Q: The target is an antibiotic biosynthesis monooxygenase from Derxia, with this sequence: MQMLATATTVFPPGSLARAPYRPLPSATFPFPTPEPTPVSATFIFIGHGIETSAHAFEDEIAVAARGLPGYLGEQSWGNPATGLAARVIYWESAEALDALMRHPAQYAAEAAQGRELDGYRVVVAEVADLGDVGPLSRGGALL
The starting antibody, heavy and light variable domains: VH: EVKLEESGGGLVQPGGSMKLSCAASGFRFRYHVMDWVRQSPEKGLEWVAEIESEGNNYAIHYAESVKGRFTVSRDDSKSSVYLQMNSLRAEDTGIYYCSGNNFAYWGQGTLVTVSA VL: QVVLTQSPGIMSASPGEKVTITCSASSSVSLFYWFQQKPGTSPKLWIYSTDILASGVPARFRGSGSGTSYSLTISRMEAEDAATYYCQQLTSKPFTFGGGTKLEIK

Predicted structure:
């Protein structure tokens, strides 16, 4: 049995954010393919100055995400003193996340880098355990 | 395989009450917003209500036409969502669908007929 | 609330013919779905987020649009495509649907 290979892709500020998000690699098994692994996407915004402009971009992304198939939930935090805003959004699969990564709200945040935003990053990770879904079975390890 | 199965529909007189149930399986039910949608020849498809997951404090939203008369609820331990309908009117007649995963999953529907 | 107006209400197409169904919104929307429904069955998600085909949907289907104007296109009509198609917006509650377009095979 082949272990799942997992990679976290981080888009540098102002670079290939418009490029299609690349799905996480999947393992090939001699048996039927396992169920898709849940992923998280952490959207990190650094506003220009101390204004609330970062929250507008974050809010538009969150609104879009909540209406897409595969959305599982979210958490947000920030530091008003530095203009930091962050939101992690959980997805049934990398394929589900791809719909958000191609949404105009995401592209608007990309385009705002160096203008309304001092920074914008998306950090993607595999989710090892969503609580009551149980542990990943054959080929689901994330190490 | 994803399954949503509505039940509890039938004939009821105007002013009456009825409770619909929807049993879900085959997906991570407790993480999903669940919706009720109804369909009639007169009004077509009409969103009725939603109930959000525990992660969003089970927040509830209703269509204006049913607010105050309908109550949506869920039981994550039974992977079920419910619609309590009170003060029913003729215009509430239709097929009621349970839907999940932002309208990617639909049950077969249960018919509600409100007639004297 | 956002009103969705579908056009046409009913149409016929021959096999192989290109089909376009339109949906206009009374105000700008950004999250937009299409459903297919055949008699005696529930609606099926067909296209979501404007242009993403749901699982199992044939590649001859295409979604497009922005703002207040959206369309569903079938590049070459097939008999199995005969159904009623509904648009839906998910930008603001209530999540309104269009009135439907009944597509028939000639």
């Amino acid at each position: 049995m082949q272990m799942l290979a997992t990679a976290t892709t981080v888009f540098p500020p102002g670079s290939l954010a418009r490029a299609p998000y690349r799905p996480l690699p999947s393992a090939t098994f001699p048996f039927p393919t396992p169920e898709p692994t849940p992923v998280s996407a952490t959207f990190i915004f650094i506003g220009h100055g101390i204004e609330t402009s970062a929250h507008a971009f974050e809010d538009e992304i969150a609104v879009a995400a909540r209406g897409l198939p595969g959305y599982l939930g979210e958490q947000s935090w920030g530091n008003p003193a530095t203009g930091l805003a962050a939101r992690v959004i959980y997805w049934e699969s990398a394929e589900a996340l791809d719909a958000l990564m191609r949404h105009p709200a995401q592209y608007a945040a990309e385009a705002a880098q160096g203008r309304e935003l001092d920074g914008y990053r998306v950090v993607v990770a595999e989710v090892a355990d969503l609580g009551d879904v149980g542990p990943l079975s054959r080929g689901g390890a994330l190490l | 395989e994803v399954k949503l199965e509505e039940s509890g529909g039938g004939l009821v007189q105007p002013g009456g009450s009825m409770k619909l149930s929807c049993a879900a399986s085959g997906f991570r039910f407790r993480y999903h917003v669940m919706d009720w949608v109804r369909q009639s020849p007169e009004k077509g498809l009409e969103w009725v209500a939603e109930i959000e997951s525990e992660g969003n404090n089970y927040a509830i939203h209703y269509a204006e036409s049913v607010k105050g008369r309908f109550t949506v609820s869920r039981d994550d331990s039974k992977s079920s969502v419910y619609l309590q309908m009170n003060s029913l009117r003729a215009e509430d007649t239709g097929i009621y669908y349970c839907s999940g995963n932002n309208f990617a999953y639909w049950g077969q529907g249960t018919l509600v007929t409100v007639s004297a | 609330q956002v009103v969705l107006t579908q056009s046409p209400g009913i149409m016929s197409a021959s096999p192989g013919e290109k089909v376009t169904i339109t949906c206009s919104a009374s105000s700008s929307v950004s999250l937009f779905y299409w459903f297919q429904q055949k008699p005696g069955t529930s609606p099926k998600l067909w296209i979501y987020s404007t242009d993403i085909l749901a699982s199992g949907v044939p590649a001859r289907f295409r979604g497009s649009g922005s703002g207040t104007s959206y369309s569903l296109t079938i590049s070459r009509m097939e008999a199995e495509d005969a159904a009623t198609y509904y648009c839906q917006q998910l930008t603001s509650k209530p999540f309104t649907f269009g009135g439907g377009t009944k597509l028939e095979i000639k």
Every structure and binding outcome discussed here comes from a structure prediction model, not from an experiment.

Q: Counting residues sequentially along each chain, round one combines heavy N57V in CDR-H2 with light L90T in CDR-L3. How does the pair fare?

A: It is favored by the calculation and becomes the running best. Heavy Asn57 has no steady contact with the target, whereas Val57 packs against target Pro135. Light residue 90 makes only a marginal contact with target Gly67, as leucine or as threonine. Light Leu31 also gains packing on target Ala64. A nonpolar valine plausibly suits a proline surface better than a polar asparagine does, but the two mutations are not separated, so neither can claim the gain.

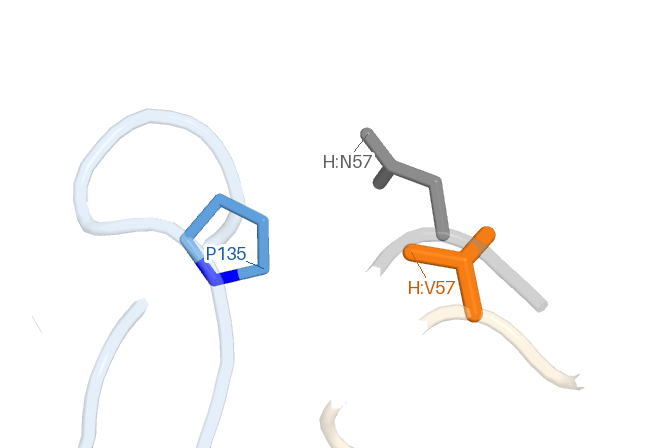
Heavy N57V beside target Pro135, with the old side chain in gray, the new one in orange and the target residue in blue. Throughout, dashed lines are the polar contacts of just the one model drawn; a bond that most other predictions lack is treated as absent in the text.

Q: Next, on the running best, heavy N102T in CDR-H3. What happens?

A: Predicted affinity falls, and the running best stays as it was. The side chain of heavy Asn102 hydrogen-bonds to the backbone of target Arg66 and Leu68 while packing on Gly67, Leu68 and Pro69. Thr102 keeps the packing but loses both hydrogen bonds. Heavy Glu54 picks up a hydrogen bond to target Ser137, and light Leu31 loses Ala64. The likely reason is that threonine, without asparagine's amide, does not replace those backbone bonds.

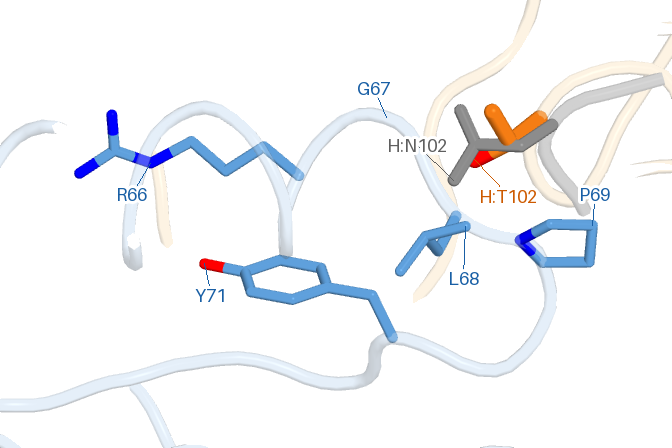
Heavy N102T with target residues Arg66, Gly67, Leu68, Pro69 and Tyr71.

Q: Round three changes two CDR-H1 residues together: heavy R28K and heavy R30Y. Is the pair an improvement?

A: No, it is inferior by the score and is not carried forward. Heavy Arg28 forms a salt bridge with target Glu92 and packs on Glu92 and Leu130; Lys28 keeps only the Leu130 packing. Heavy Arg30 has just a marginal contact with target Asp132, and Tyr30 has no steady contact. Losing the salt bridge may be the main cost, even though lysine is also positively charged, but the pairing leaves each mutation's share unknown.

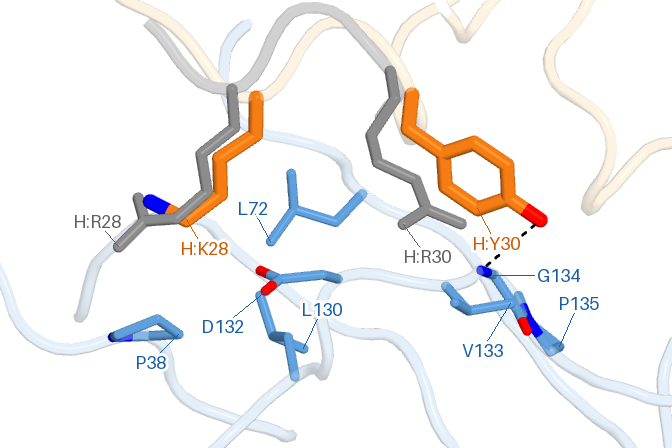
Heavy R28K and R30Y with target residues Pro38, Leu72, Leu130, Asp132, Val133, Gly134 and Pro135.

Q: What about heavy G55M, in CDR-H2?

A: This one is computed to be favorable, and it joins the running best. Heavy Gly55 only grazes target Val133, Gly134 and Pro135. Met55 packs on Gly73, Tyr90, Val133 and Pro135. Elsewhere, heavy Val33 now packs on target Arg66, and heavy Glu50 and Glu52 form salt bridges with it. There are losses too: heavy His32 gives up its packing on Gly70 and its hydrogen bond to the backbone of Tyr71, and heavy Asn102 its packing on Pro69. A long nonpolar side chain where there was none probably accounts for much of the gain.

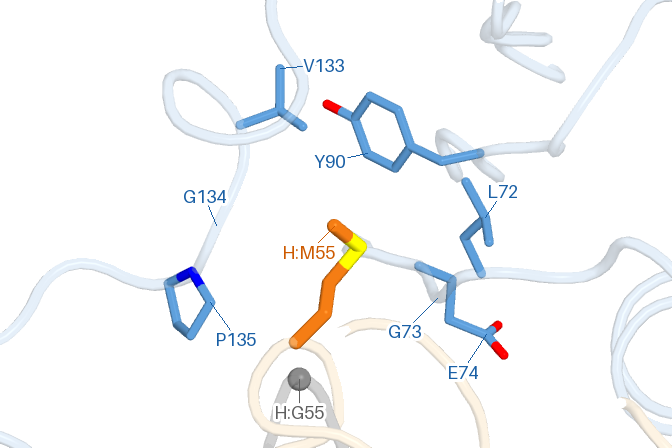
Heavy G55M with target residues Leu72, Gly73, Glu74, Tyr90, Val133, Gly134 and Pro135.

Q: The neighboring CDR-H2 residue is next: heavy N56M. Does methionine work there as well?

A: It is strongly disfavored by the calculation, so the running best is unchanged. Heavy Asn56 hydrogen-bonds through its side chain to target Tyr71 and to the backbone of Glu74. The model does not settle on a reliable placement for the methionine variant, so there are no new contacts to read. The inference is that methionine cannot stand in for the amide's hydrogen bonds.

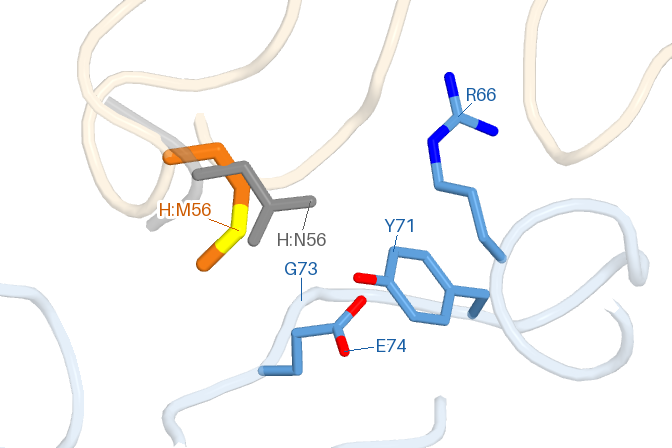
Heavy N56M, laid onto the earlier design's pose, with target residues Arg66, Tyr71, Gly73 and Glu74.

Q: Round six moves to CDR-L1, with light S30G and light Y33R together. How do they score?

A: Predicted affinity falls a long way, and neither mutation is kept. Yet the local contacts survive: residue 30 still hydrogen-bonds through its own backbone to target His103, and residue 33 still hydrogen-bonds to the backbone of Gly67. The visible losses are on the heavy chain, where Val33, Glu50 and Glu52 all let go of target Arg66, while heavy Val57 gains packing on Arg138. Those losses may contribute, but the contacts do not show how the light-chain mutations cause them, or which one matters.

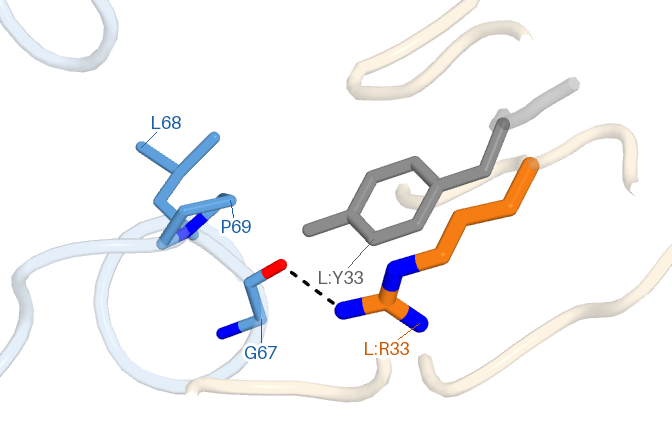
Light Y33R with target residues Gly67, Leu68 and Pro69.

Q: And heavy H32N, in CDR-H1?

A: It is far inferior by the score; the running best keeps its histidine. Heavy His32 packs on target Leu72 and Glu92 and hydrogen-bonds to Glu92. Asn32 retains the hydrogen bond but not the packing. Heavy Arg28 also loses its packing on Glu92 and Leu130, and heavy Val33 its packing on Arg66. Asparagine is smaller and not aromatic, so it probably covers this surface less well.

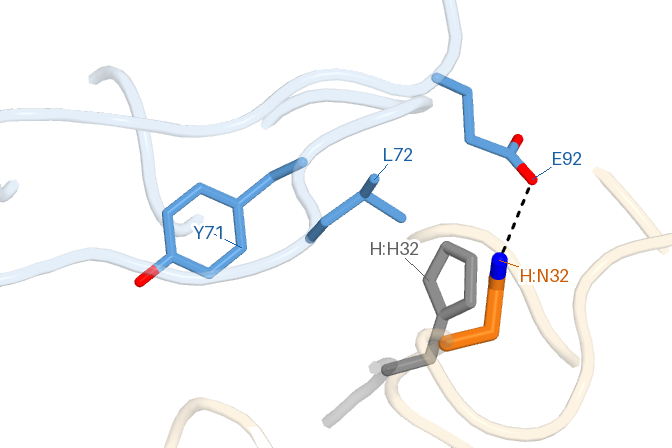
Heavy H32N with target residues Tyr71, Leu72 and Glu92.

Q: Round eight pairs heavy V33Y in CDR-H1 with light I52D in CDR-L2. What is the verdict?

A: The pair is computed to be highly unfavorable and is dropped. Both new residues do find contacts: heavy Tyr33 packs on target Arg66 and Tyr71, and light Asp52 forms a salt bridge with Arg102 in place of Ile52's packing on Ala99. Heavy Asn102 regains Pro69. Against that, heavy Glu50 and Glu52 lose their salt bridges with Arg66, and heavy Met55 loses Val133. The bulkier tyrosine may disturb the arrangement around Arg66, though the separate effects remain unresolved.

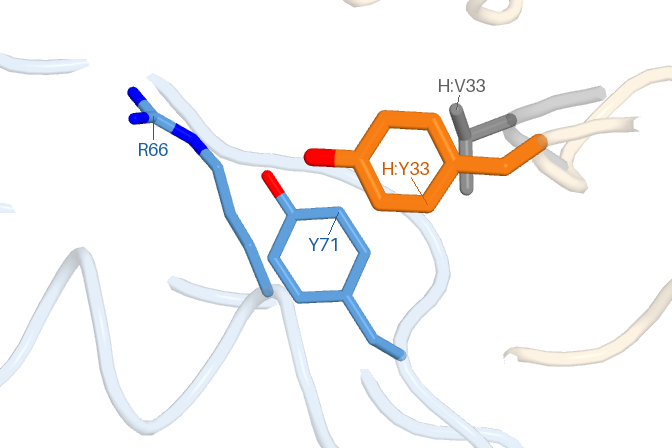
Heavy V33Y with target residues Arg66 and Tyr71.

Q: Now heavy Y58R, in CDR-H2, with light Y48F, a framework position. Better or worse?

A: Worse: the calculation disfavors the pair, and the running best stands. Heavy residue 58 has no steady target contact before or after, and light residue 48 packs on target Pro69 either way. Heavy Asn102 gains packing on Pro69, but heavy Val33, Glu50 and Glu52 lose Arg66. The direct contacts of the two mutated residues therefore do not explain the result.

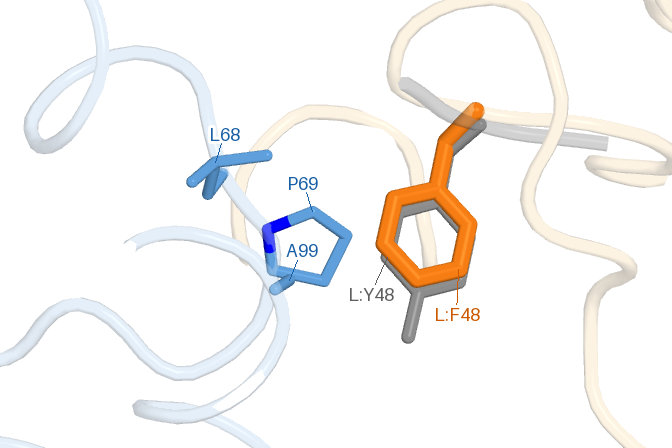
Light Y48F with target residues Leu68, Pro69 and Ala99.

Q: Round ten is a single mutation in CDR-L1, light L31Y. Does the larger aromatic help?

A: Predicted affinity drops, so leucine stays. Light Leu31 packs on target Ala64, Gly67 and Leu68. Tyr31 packs on Val63, Ala64 and His103 instead, giving up Gly67 and Leu68. Light Ser30 loses its backbone hydrogen bond to His103, and heavy Arg28 its packing on Leu130. Tyrosine's greater size may be what displaces the compact contact made by leucine.

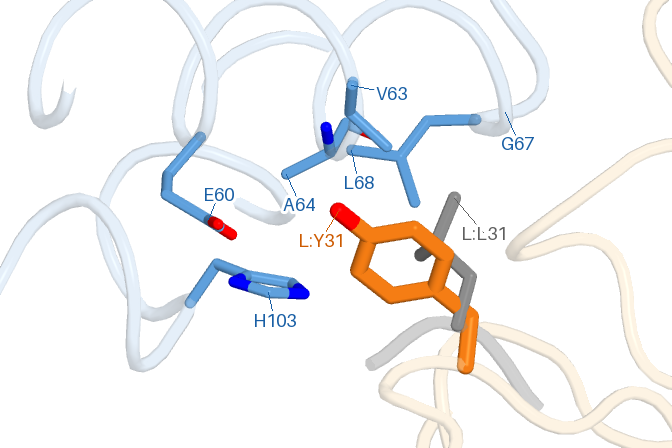
Light L31Y with target residues Glu60, Val63, Ala64, Gly67, Leu68 and His103.

Q: Suppose light L31Y is combined with heavy A104L, in CDR-H3?

A: The combination is disfavored by a wide margin and is not adopted. Heavy residue 104 packs on target Pro69 as alanine and as leucine. Light Tyr31 now hydrogen-bonds to the backbone of Ala64 and packs on His103, without leucine's packing on Ala64, Gly67 and Leu68. Heavy Val33 loses Arg66, and light Ser30 again loses His103. Since L31Y alone is less damaging against the same running best, the larger Leu104 probably adds harm, although its own contact gives no sign of it.

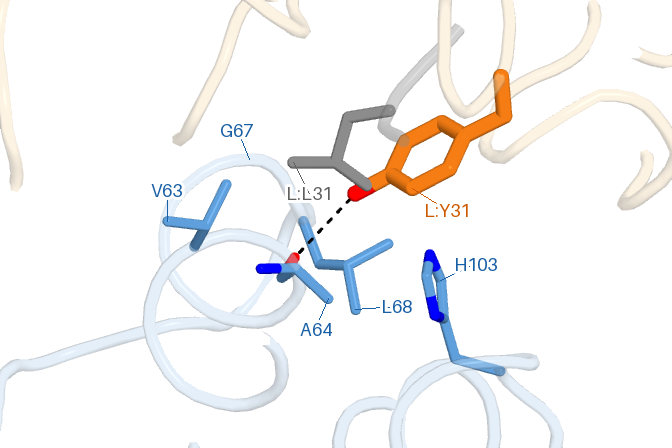
Light L31Y, from the round that also carries heavy A104L, with target residues Val63, Ala64, Gly67, Leu68 and His103.

Q: Round twelve joins heavy R28N, in CDR-H1, to light Y48E, in the framework. How does it compare?

A: It is far inferior by the score, leaving the running best in place. Heavy Arg28 loses its salt bridge with target Glu92 and its packing there; Asn28 merely grazes Leu130. Light Glu48 still packs on Pro69, and light Tyr33 gains packing there. Heavy Val33, Glu50 and Glu52 lose Arg66. Uncharged asparagine cannot form the salt bridge, a likely part of the cost, but the contribution of Y48E is not isolated.

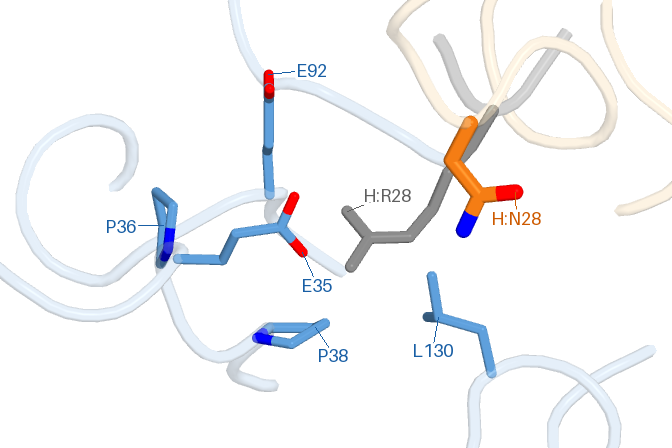
Heavy R28N with target residues Glu35, Pro36, Pro38, Glu92 and Leu130.

Q: Two neighbors in CDR-L1 come next, light F32M and light Y33M. What does the model make of them?

A: The pair is superior by the score and becomes the running best. Light residue 32 has no steady target contact in either form. Light Tyr33 gives up its hydrogen bond to the backbone of target Gly67, and Met33 packs on Pro69 instead. Heavy Val57 gains Leu142, and light Ser30 adds a hydrogen bond to His103. Some packing disappears: heavy Arg28 on Leu130, heavy Tyr31 on Leu72 and heavy His32 on Glu92. Nonpolar methionine plausibly suits the proline, but the two mutations are credited only jointly.

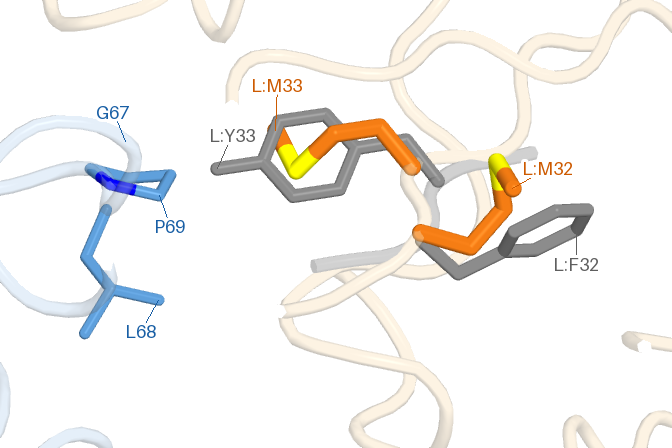
Light F32M and Y33M with target residues Gly67, Leu68 and Pro69.

Q: And light I52V, in CDR-L2?

A: It makes essentially no difference to the score, and the running best is retained. Light Ile52 packs on target Ala99, while the slightly smaller Val52 has no steady contact. That packing therefore seems to add little to predicted affinity.

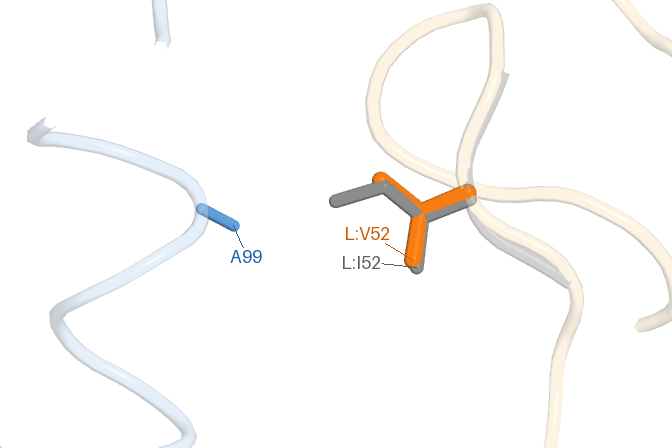
Light I52V with target residue Ala99.

Q: Which design finishes as the overall best?

A: It is the one from round thirteen, carrying heavy G55M and N57V with light F32M, Y33M and L90T. Its predicted affinity is far above the starting antibody's, and its modelled interface is confident. The sequence is: VH: EVKLEESGGGLVQPGGSMKLSCAASGFRFRYHVMDWVRQSPEKGLEWVAEIESEMNVYAIHYAESVKGRFTVSRDDSKSSVYLQMNSLRAEDTGIYYCSGNNFAYWGQGTLVTVSA VL: QVVLTQSPGIMSASPGEKVTITCSASSSVSLMMWFQQKPGTSPKLWIYSTDILASGVPARFRGSGSGTSYSLTISRMEAEDAATYYCQQTTSKPFTFGGGTKLEIK

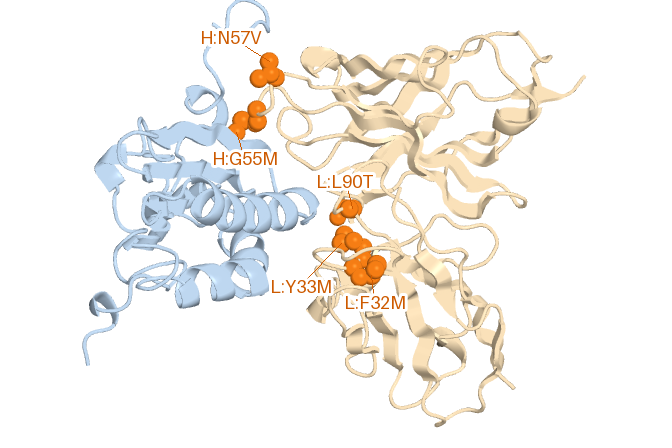
The whole final complex, with the target in pale blue, the binder in pale orange and the side chains that differ from the start as orange spheres.

Q: What, then, does this target want from a binder?

A: The predictions favor nonpolar side chains over its proline-rich surface: heavy Met55 on target Leu72 and Tyr90, heavy Val57 on Pro135 and Leu142, and light Met33 on Pro69. Only G55M earns its credit alone. Light Leu31 is best left as leucine, and heavy Ala104 probably best left small.

They also favor keeping specific polar partners. Heavy Asn56 and Asn102 need their amides, which hydrogen-bond to the target around Arg66 to Glu74; both single replacements lose ground. Heavy His32 should stay, since keeping its hydrogen bond to Glu92 without its packing is not enough. Heavy Arg28 looks valuable for its salt bridges with Glu35 and Glu92, but lysine and asparagine were each tried only alongside another mutation.

Target Arg66 is met by heavy Glu50 and Glu52, with heavy Val33 packing beside them. Several poor variants lose these contacts, so they seem worth protecting, though a milder loss in one round shows they do not set the score alone. Tyrosine at heavy 33 and arginine at light 33 look risky, with the same doubt about paired mutations.

Finally, a surviving or new contact is no guarantee: light residue 48 keeps Pro69 in both losing pairs, and light Asp52's new salt bridge does not rescue its round.